# Designing a minibinder for a DUF3168 protein

The target is a DUF3168 domain-containing protein from Oscillospiraceae, possibly just one domain of it.

Target sequence: MTKYEAIHAFFSSFGIPAYEEHSVPDYLDDAQTEENSPPYITYQAAADSFRGEPAAITADVWDCSESWQFVHEKAAEIAAYIGRFRRLVCDDGYIVVTKGSPFAQDYADGIYKRAYLNLNLTFITN

Starting 91-residue minibinder: HLSPGEAARLVARYMPEYARFFEEELARYAPYLRSAQTRLGRKILINKIQRRAYRRLLARHPEHEAVVRAAAREFAREHLGELRRMQRGEQ

Folding the sequences together gives this model.
Amino acid sequence: MTKYEAIHAFFSSFGIPAYEEHSVPDYLDDAQTEENSPPYITYQAAADSFRGEPAAITADVWDCSESWQFVHEKAAEIAAYIGRFRRLVCDDGYIVVTKGSPFAQDYADGIYKRAYLNLNLTFITN
Amino acid sequence: HLSPGEAARLVARYMPEYARFFEEELARYAPYLRSAQTRLGRKILINKIQRRAYRRLLARHPEHEAVVRAAAREFAREHLGELRRMQRGEQ
Repeated sequence: MTKYEAIHAFFSSFGIPAYEEHSVPDYLDDAQTEENSPPYITYQAAADSFRGEPAAITADVWDCSESWQFVHEKAAEIAAYIGRFRRLVCDDGYIVVTKGSPFAQDYADGIYKRAYLNLNLTFITN
Repeated sequence: HLSPGEAARLVARYMPEYARFFEEELARYAPYLRSAQTRLGRKILINKIQRRAYRRLLARHPEHEAVVRAAAREFAREHLGELRRMQRGEQ
């Protein structure tokens, strides 16, 4: 499992679809599915998180409901899973995930409610 | 089953109909596109607009789903620049 696959697996583990920001499907390219419809998580994977240096990355929880409850609950679920830190195992080492500060911020983005998440990822080689 | 020629004629017939539905849905959501904060948020909303237009066209022509899908895809290809400008928040 590459480090990028490990990051994707991490975001995919919270019960809703996850996409790297540029991988959100166009509806017309994948008209057979609704994966490009919220709720889901999008994340920006830093391209060059070097060994021993944290890379700040962002993610968003998207929802189209009338309440902030879903995005707040999902953000809290993610925060609790990370705890003080979380290790993600990959082929050449592991990734240490920690929460940024602030961890979550609320944005109304068109018709969507968005919980904007700040994370730090540090790749540590074997 | 439709021949390739028959399918192409139906695609050409359905594309103006799709375009009309797309423009109607775009007009409905235009204020939300203008208030959206991110390119990704605009992309997600444009995907919703496209899906709503597709569903309206399919409801009129349920027996020709493949042709309806092809008409929607051809419209998107012909207007790719405009769709990408809308994603970026441009006119």

The target's site combines a long loop from Val24 to Pro38, a strand surface bearing Tyr40, Thr42 and Trp62, and two strands joined by a turn, spanning Tyr107 to Arg114. The binder's second helix lies across the site, assisted by the preceding loop and its other helices.

All structures and binding effects here are computed, and would need experiments to confirm them. Each step makes substitutions in the template, meaning the best design so far, and only improvements are carried forward.

## Step 1

Problem: Which direction does binding move with I44Y and Y54F?

Solution: Sharply downward, by prediction. In the template, binder Ile44 nestles among target Pro38, Tyr40, Trp62 and Tyr112, while binder Tyr54 meets target Tyr27. The variant cannot be placed reliably. Tyrosine may overfill the isoleucine's pocket, though neither substitution is tested alone.

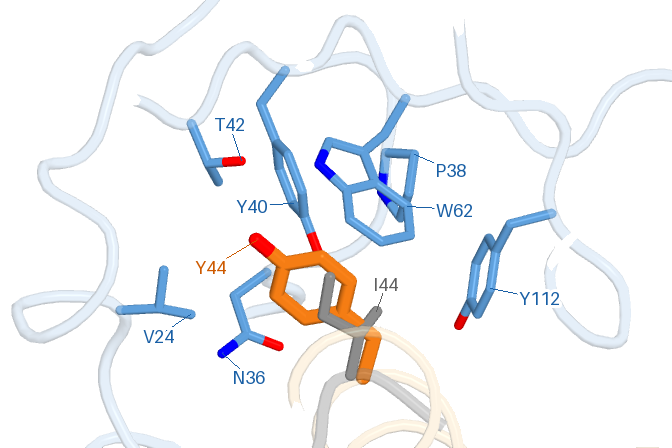
I44Y near target Tyr40 and Trp62, with the old side chain gray, the new one orange and target residues blue. These views use one predicted model apiece and draw its polar contacts as dashes; the text follows the consensus of the predictions, so the two can differ.

## Step 2

Problem: Should we worry that Q37E and L45F might wreck binding?

Solution: Yes, binding is predicted to worsen greatly, with no dependable docking. Binder Gln37 hydrogen-bonds to target Asp109 and Arg114, and binder Leu45 touches target Ile111. Glutamate could repel the aspartate, or phenylalanine could crowd the turn.

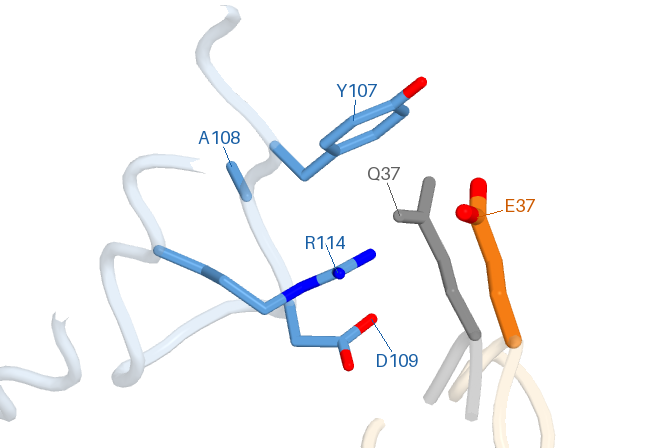
Q37E near target Asp109 and Arg114.

## Step 3

Problem: Is binding diminished in the A36Y, Q37R variant?

Solution: Yes, severely in the model, which finds no convincing complex. Binder Ala36 only grazes target Asp109 and Gly110, while binder Gln37 rests against target Tyr107 and Asp109. Enlarging both neighbours may distort the binder's loop.

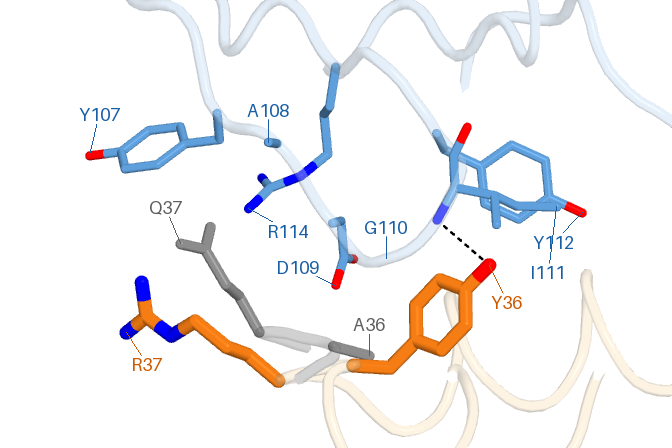
A36Y and Q37R near target Tyr107, Asp109 and Gly110.

## Step 4

Problem: Which way does A72V move binding?

Solution: Nowhere; the prediction stays about flat, so the template stands. Alanine skims target Leu28, whereas valine rests on target Ala31. Elsewhere, target Asp26 swaps its salt bridge from binder Lys43 to Arg84, and gains and losses seem to cancel.

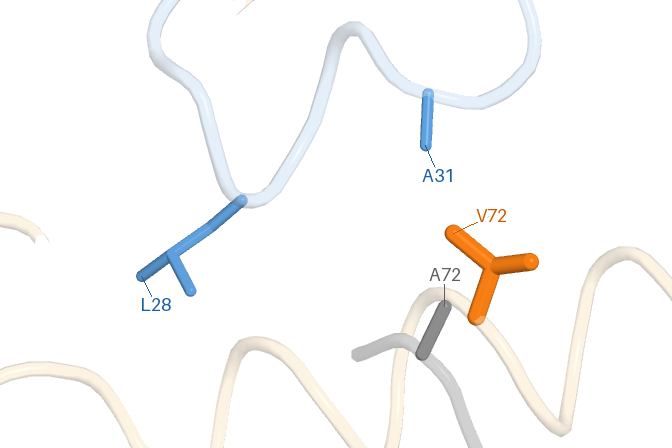
A72V near target Leu28 and Ala31.

## Step 5

Problem: Are S35A, L45Y and R73M cause for concern?

Solution: Yes, binding is expected to weaken, and the placement becomes uncertain. Binder Ser35 scarcely reaches target Gly110. Likelier culprits are tyrosine's bulk where leucine meets target Ile111, and methionine's inability to replace arginine's hydrogen bond to the backbone of target Leu28.

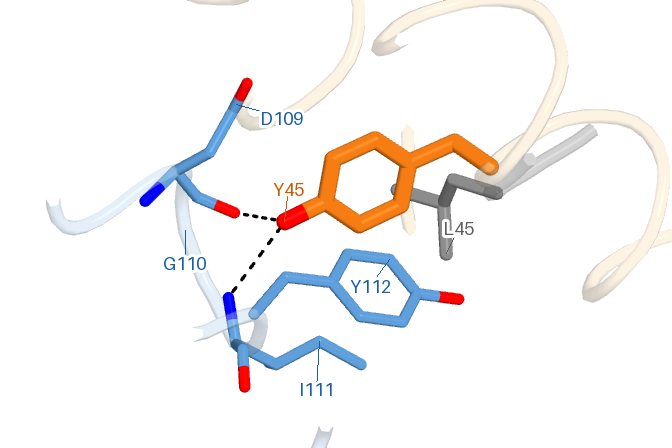
L45Y near target Ile111 and Tyr112.

## Step 6

Problem: Do A36Y and R51K diminish binding?

Solution: Yes, predicted binding falls, and no clear arrangement emerges. Binder Arg51 lies on target Tyr27 and hydrogen-bonds to target Asn36 and Ser37, which the shorter lysine may not manage. Alternatively, tyrosine may not fit beside target Gly110, a possibility shared with step 3.

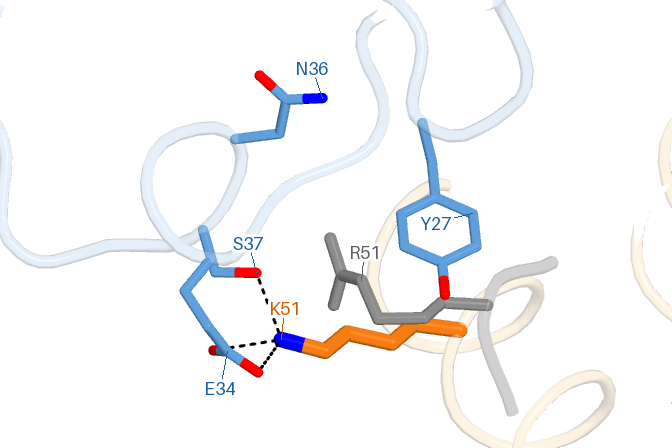
R51K near target Tyr27, Asn36 and Ser37.

## Step 7

Problem: Where does binding go with G41L and K43E?

Solution: Far downward in the calculation, with no trustworthy pose. Binder Gly41 sits close to target Trp62, Asp109 and Tyr112, perhaps leaving no room for leucine. Binder Lys43 forms a salt bridge with target Asp26, which glutamate would probably repel.

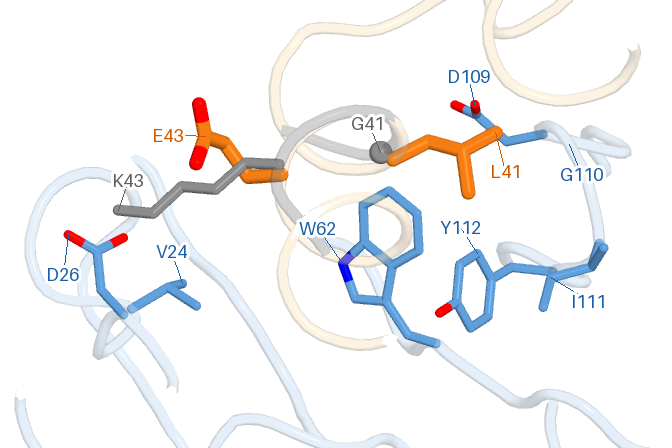
G41L and K43E, overlaid on the earlier design's pose, near target Asp26, Trp62 and Tyr112.

## Step 8

Problem: Should we fear for binding with N47L and R51Q?

Solution: No, they are predicted to enhance it, and both enter the template. Binder Leu47 gives up asparagine's hydrogen bond to the backbone of target Pro25 but lies against Pro25, Tyr27 and Leu28. Binder Gln51 still bonds to target Ser37 and reaches the backbone of Thr33. A nonpolar side chain plausibly suits the greasy patch facing position 47.

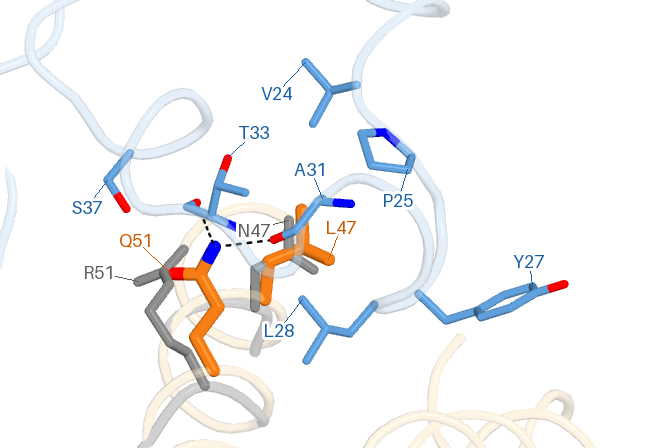
N47L and R51Q near target Pro25, Tyr27, Leu28 and Ser37.

## Step 9

Problem: Is binding diminished by the reversal Q51R?

Solution: No, it is essentially unchanged in the model, and the template keeps glutamine. Arginine retains the contacts with target Leu28 and Ser37 but loses the bond to Thr33. Since either residue serves, N47L probably supplies the previous gain.

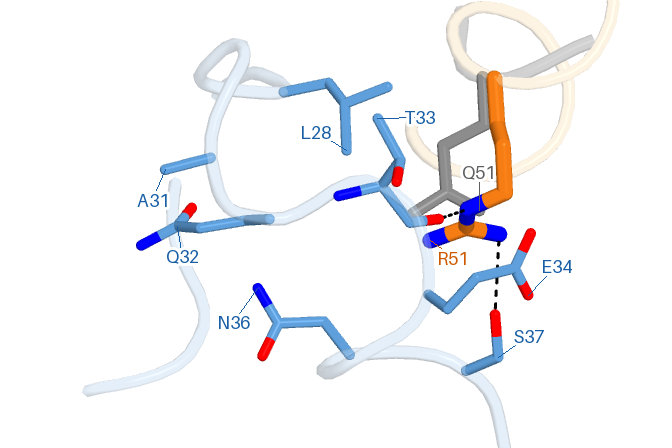
Q51R near target Leu28, Thr33 and Ser37.

## Step 10

Problem: Which direction does binding take with R55Y, A76N and Q87R?

Solution: Downward, as computed. Binder Tyr55 finds no lasting partner, and binder Asn76 loosens alanine's contact with target Tyr27. Binder Arg87 gains a salt bridge to target Asp26, but binder Arg84 loses its own, so there may be little to offset the poorer packing.

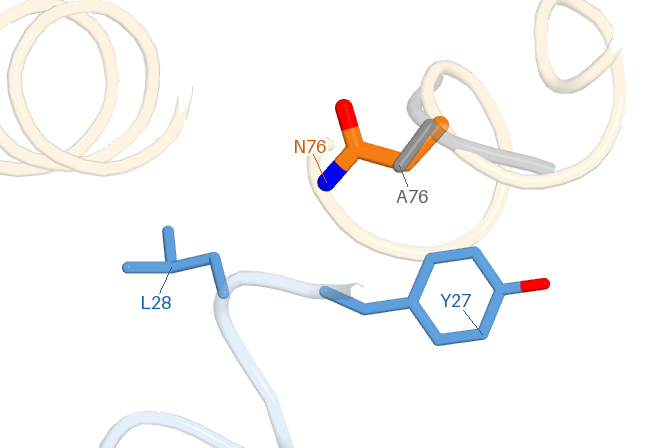
A76N near target Tyr27 and Leu28.

## Step 11

Problem: Might Q50L wreck binding?

Solution: No, predicted binding improves, and leucine joins the template. Glutamine touches target Tyr27 and Leu28; leucine touches Tyr27 and Gln32. Binder Lys43 and Ile46 also settle against target Tyr27, suggesting that a more complete nonpolar cradle suits this ring.

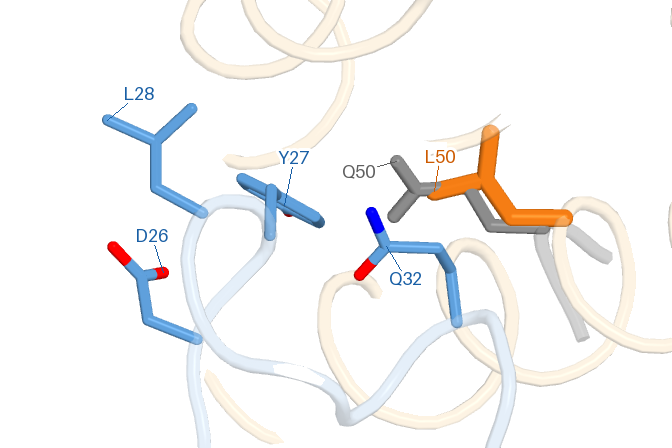
Q50L near target Tyr27 and Gln32.

## Step 12

Problem: Is binding reduced in the A12R variant?

Solution: No, it is computed to be about the same, and the template stays. Neither residue at this first-helix position holds a contact with the target, so little effect is unsurprising.

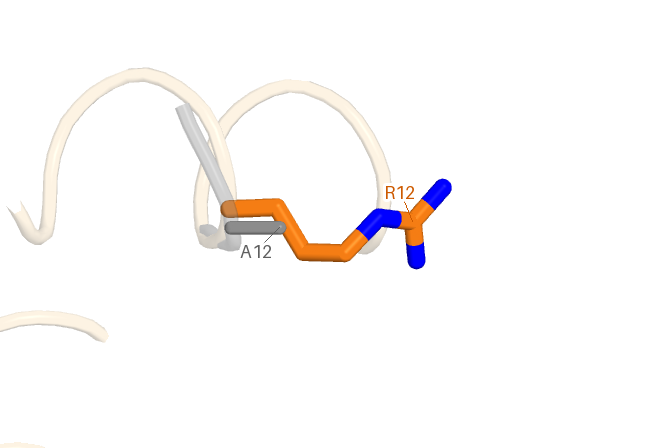
A12R, with no target residue near enough to show.

## Step 13

Problem: Which way does binding shift with G41H and L83K?

Solution: Steeply downward, by prediction, leaving no credible complex. Histidine adds bulk near target Trp62 and Tyr112, echoing step 7, while lysine puts a charge where leucine covers target Tyr27. Either could be responsible.

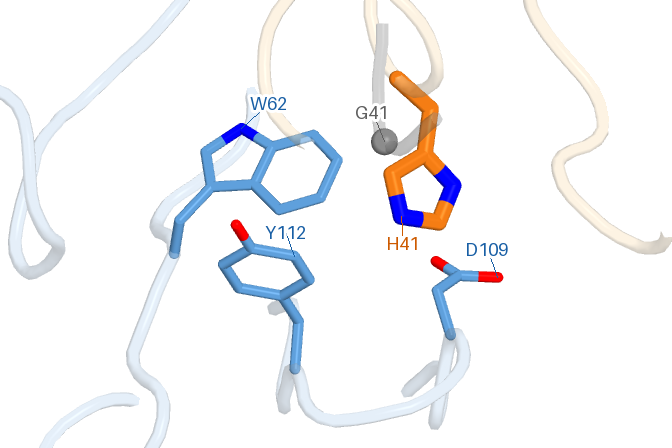
G41H near target Trp62, Asp109 and Tyr112.

## Step 14

Problem: Should Q37W and A72N worry us?

Solution: Yes, binding is predicted to worsen. Binder position 37 keeps its backbone hydrogen bond to target Asp109, and position 72 still just brushes target Gln32 and Thr33, so local contacts do not explain the decline. Elsewhere, binder Leu47, Leu50 and Arg77 lose some packing against the target's long loop.

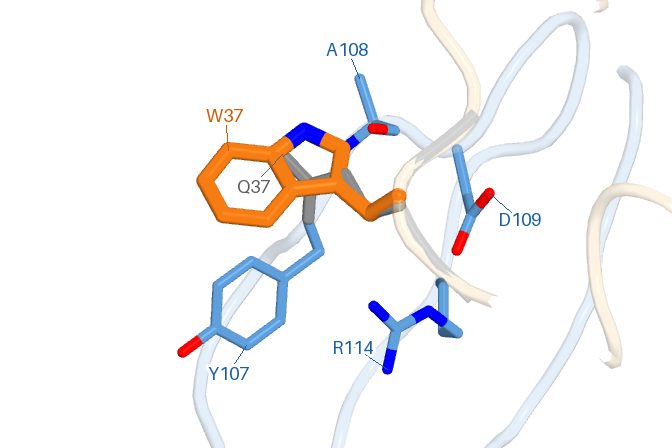
Q37W near target Tyr107 and Asp109.

## Step 15

Problem: Is binding diminished with L47W and L83W?

Solution: Yes, drastically in the model, and the docking is unresolved. Both binder leucines press on target Tyr27, with Leu47 also reaching target Ala31. Tryptophan is hydrophobic too, but is probably too large at one or both positions.

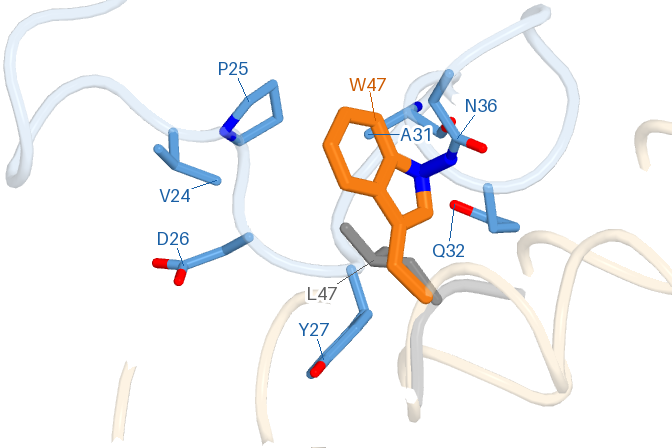
L47W near target Tyr27 and Ala31.

## Step 16

Problem: Where does Q37R alone move binding?

Solution: Nowhere much, by prediction, so glutamine stays. Arginine keeps the backbone bond to target Asp109 and adds packing against it and Tyr107, perhaps offset by the like charge of target Arg114. This casts suspicion on A36Y in step 3, although the template has since changed.

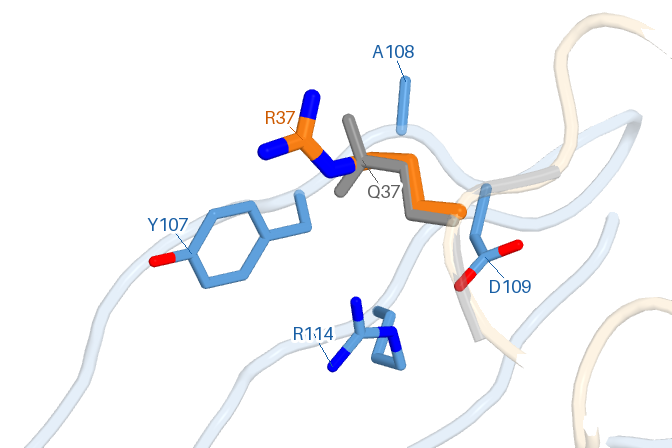
Q37R near target Tyr107, Asp109 and Arg114.

## Step 17

Problem: Could K48H and A76T spoil binding?

Solution: No, they are expected to strengthen it, and both are kept. Histidine, like lysine, leans on target Ile111. Threonine preserves alanine's contact with target Tyr27 and adds packing and a hydrogen bond to Gln32. That makes threonine an appealing explanation, but its effect is not isolated.

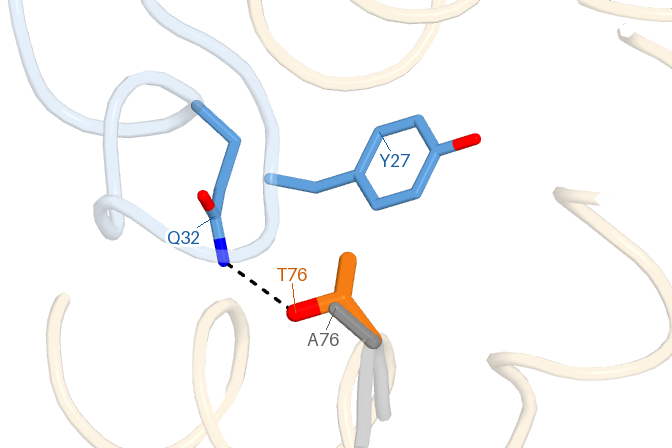
A76T near target Tyr27 and Gln32.

## Step 18

Problem: Is binding weakened in the L80R, L83M variant?

Solution: No, modelled binding is enhanced, giving a new template. Binder Arg80 keeps leucine's contact with target Leu28 but leaves Tyr27. Binder Met83 still lies on target Tyr27 and adds a backbone hydrogen bond to it. Such a bond needs no particular side chain, so the gain may reflect a subtle repositioning.

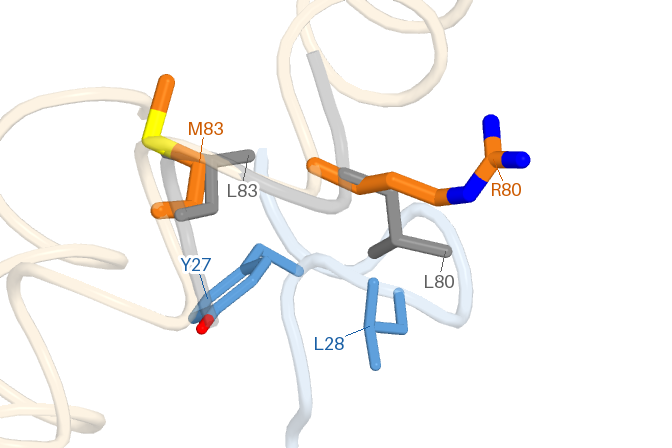
L80R and L83M near target Tyr27 and Leu28.

## Step 19

Problem: Which direction does binding move with R20E, R39S and M83L?

Solution: Upward, by prediction, and all three are adopted. Binder positions 20 and 39 have no stable target contact before or after, and leucine preserves methionine's interactions with target Tyr27, so the substituted residues' contacts leave the gain unexplained. Salt bridges reappearing from binder Arg73 to target Asp30 and from binder Arg84 to target Asp26 may contribute.

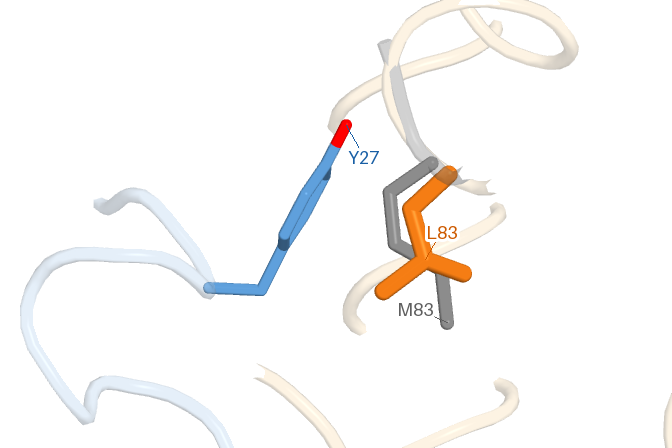
M83L near target Tyr27.

## What the target wants from a binder

The best design comes from step 19 and is predicted to bind far better than the start. It carries R20E, R39S, N47L, K48H, Q50L, R51Q, A76T and L80R.

Final sequence: HLSPGEAARLVARYMPEYAEFFEEELARYAPYLRSAQTSLGRKILILHILQRAYRRLLARHPEHEAVVRAAAREFTREHRGELRRMQRGEQ

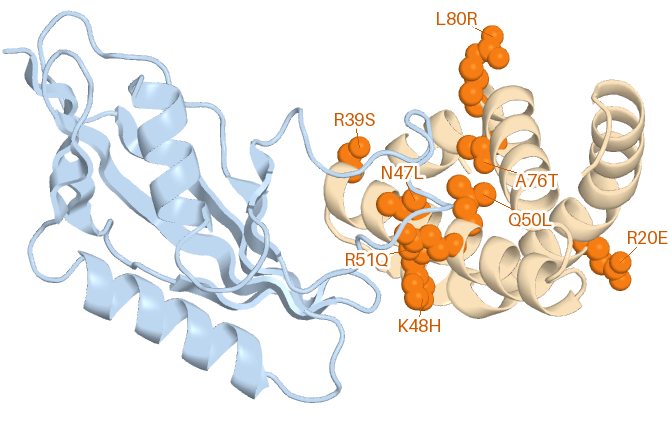
The final complex, with the target pale blue, the binder pale orange and side chains that differ from the start as orange spheres.

Around target Tyr27, the predictions favor medium-sized nonpolar side chains: binder Ile46, Leu47, Leu50 and Leu83. The evidence is most direct for leucine at 50, followed by 47. Binder Thr76 complements them by touching the ring while hydrogen-bonding to target Gln32.

On the target's strands and turn, the favored designs keep binder Leu40 and Ile44 against target Trp62, binder Tyr32 and Leu45 against target Ile111, and a tiny glycine at binder position 41. Binder Gln37 and Thr38 hydrogen-bond to target Asp109. Along the target's acidic loop, positive partners appear to suit: binder Lys43 and Arg84 pair with target Asp26, and binder Arg73 and Arg77 with target Asp30. Binder positions 37 and 51 accept glutamine or arginine.

The predictions argue against extra bulk at binder positions 36, 41, 44, 45, 47 and 83, a negative charge at 43, and a positive one at 83. Each warning comes from combined substitutions, so individual blame remains uncertain.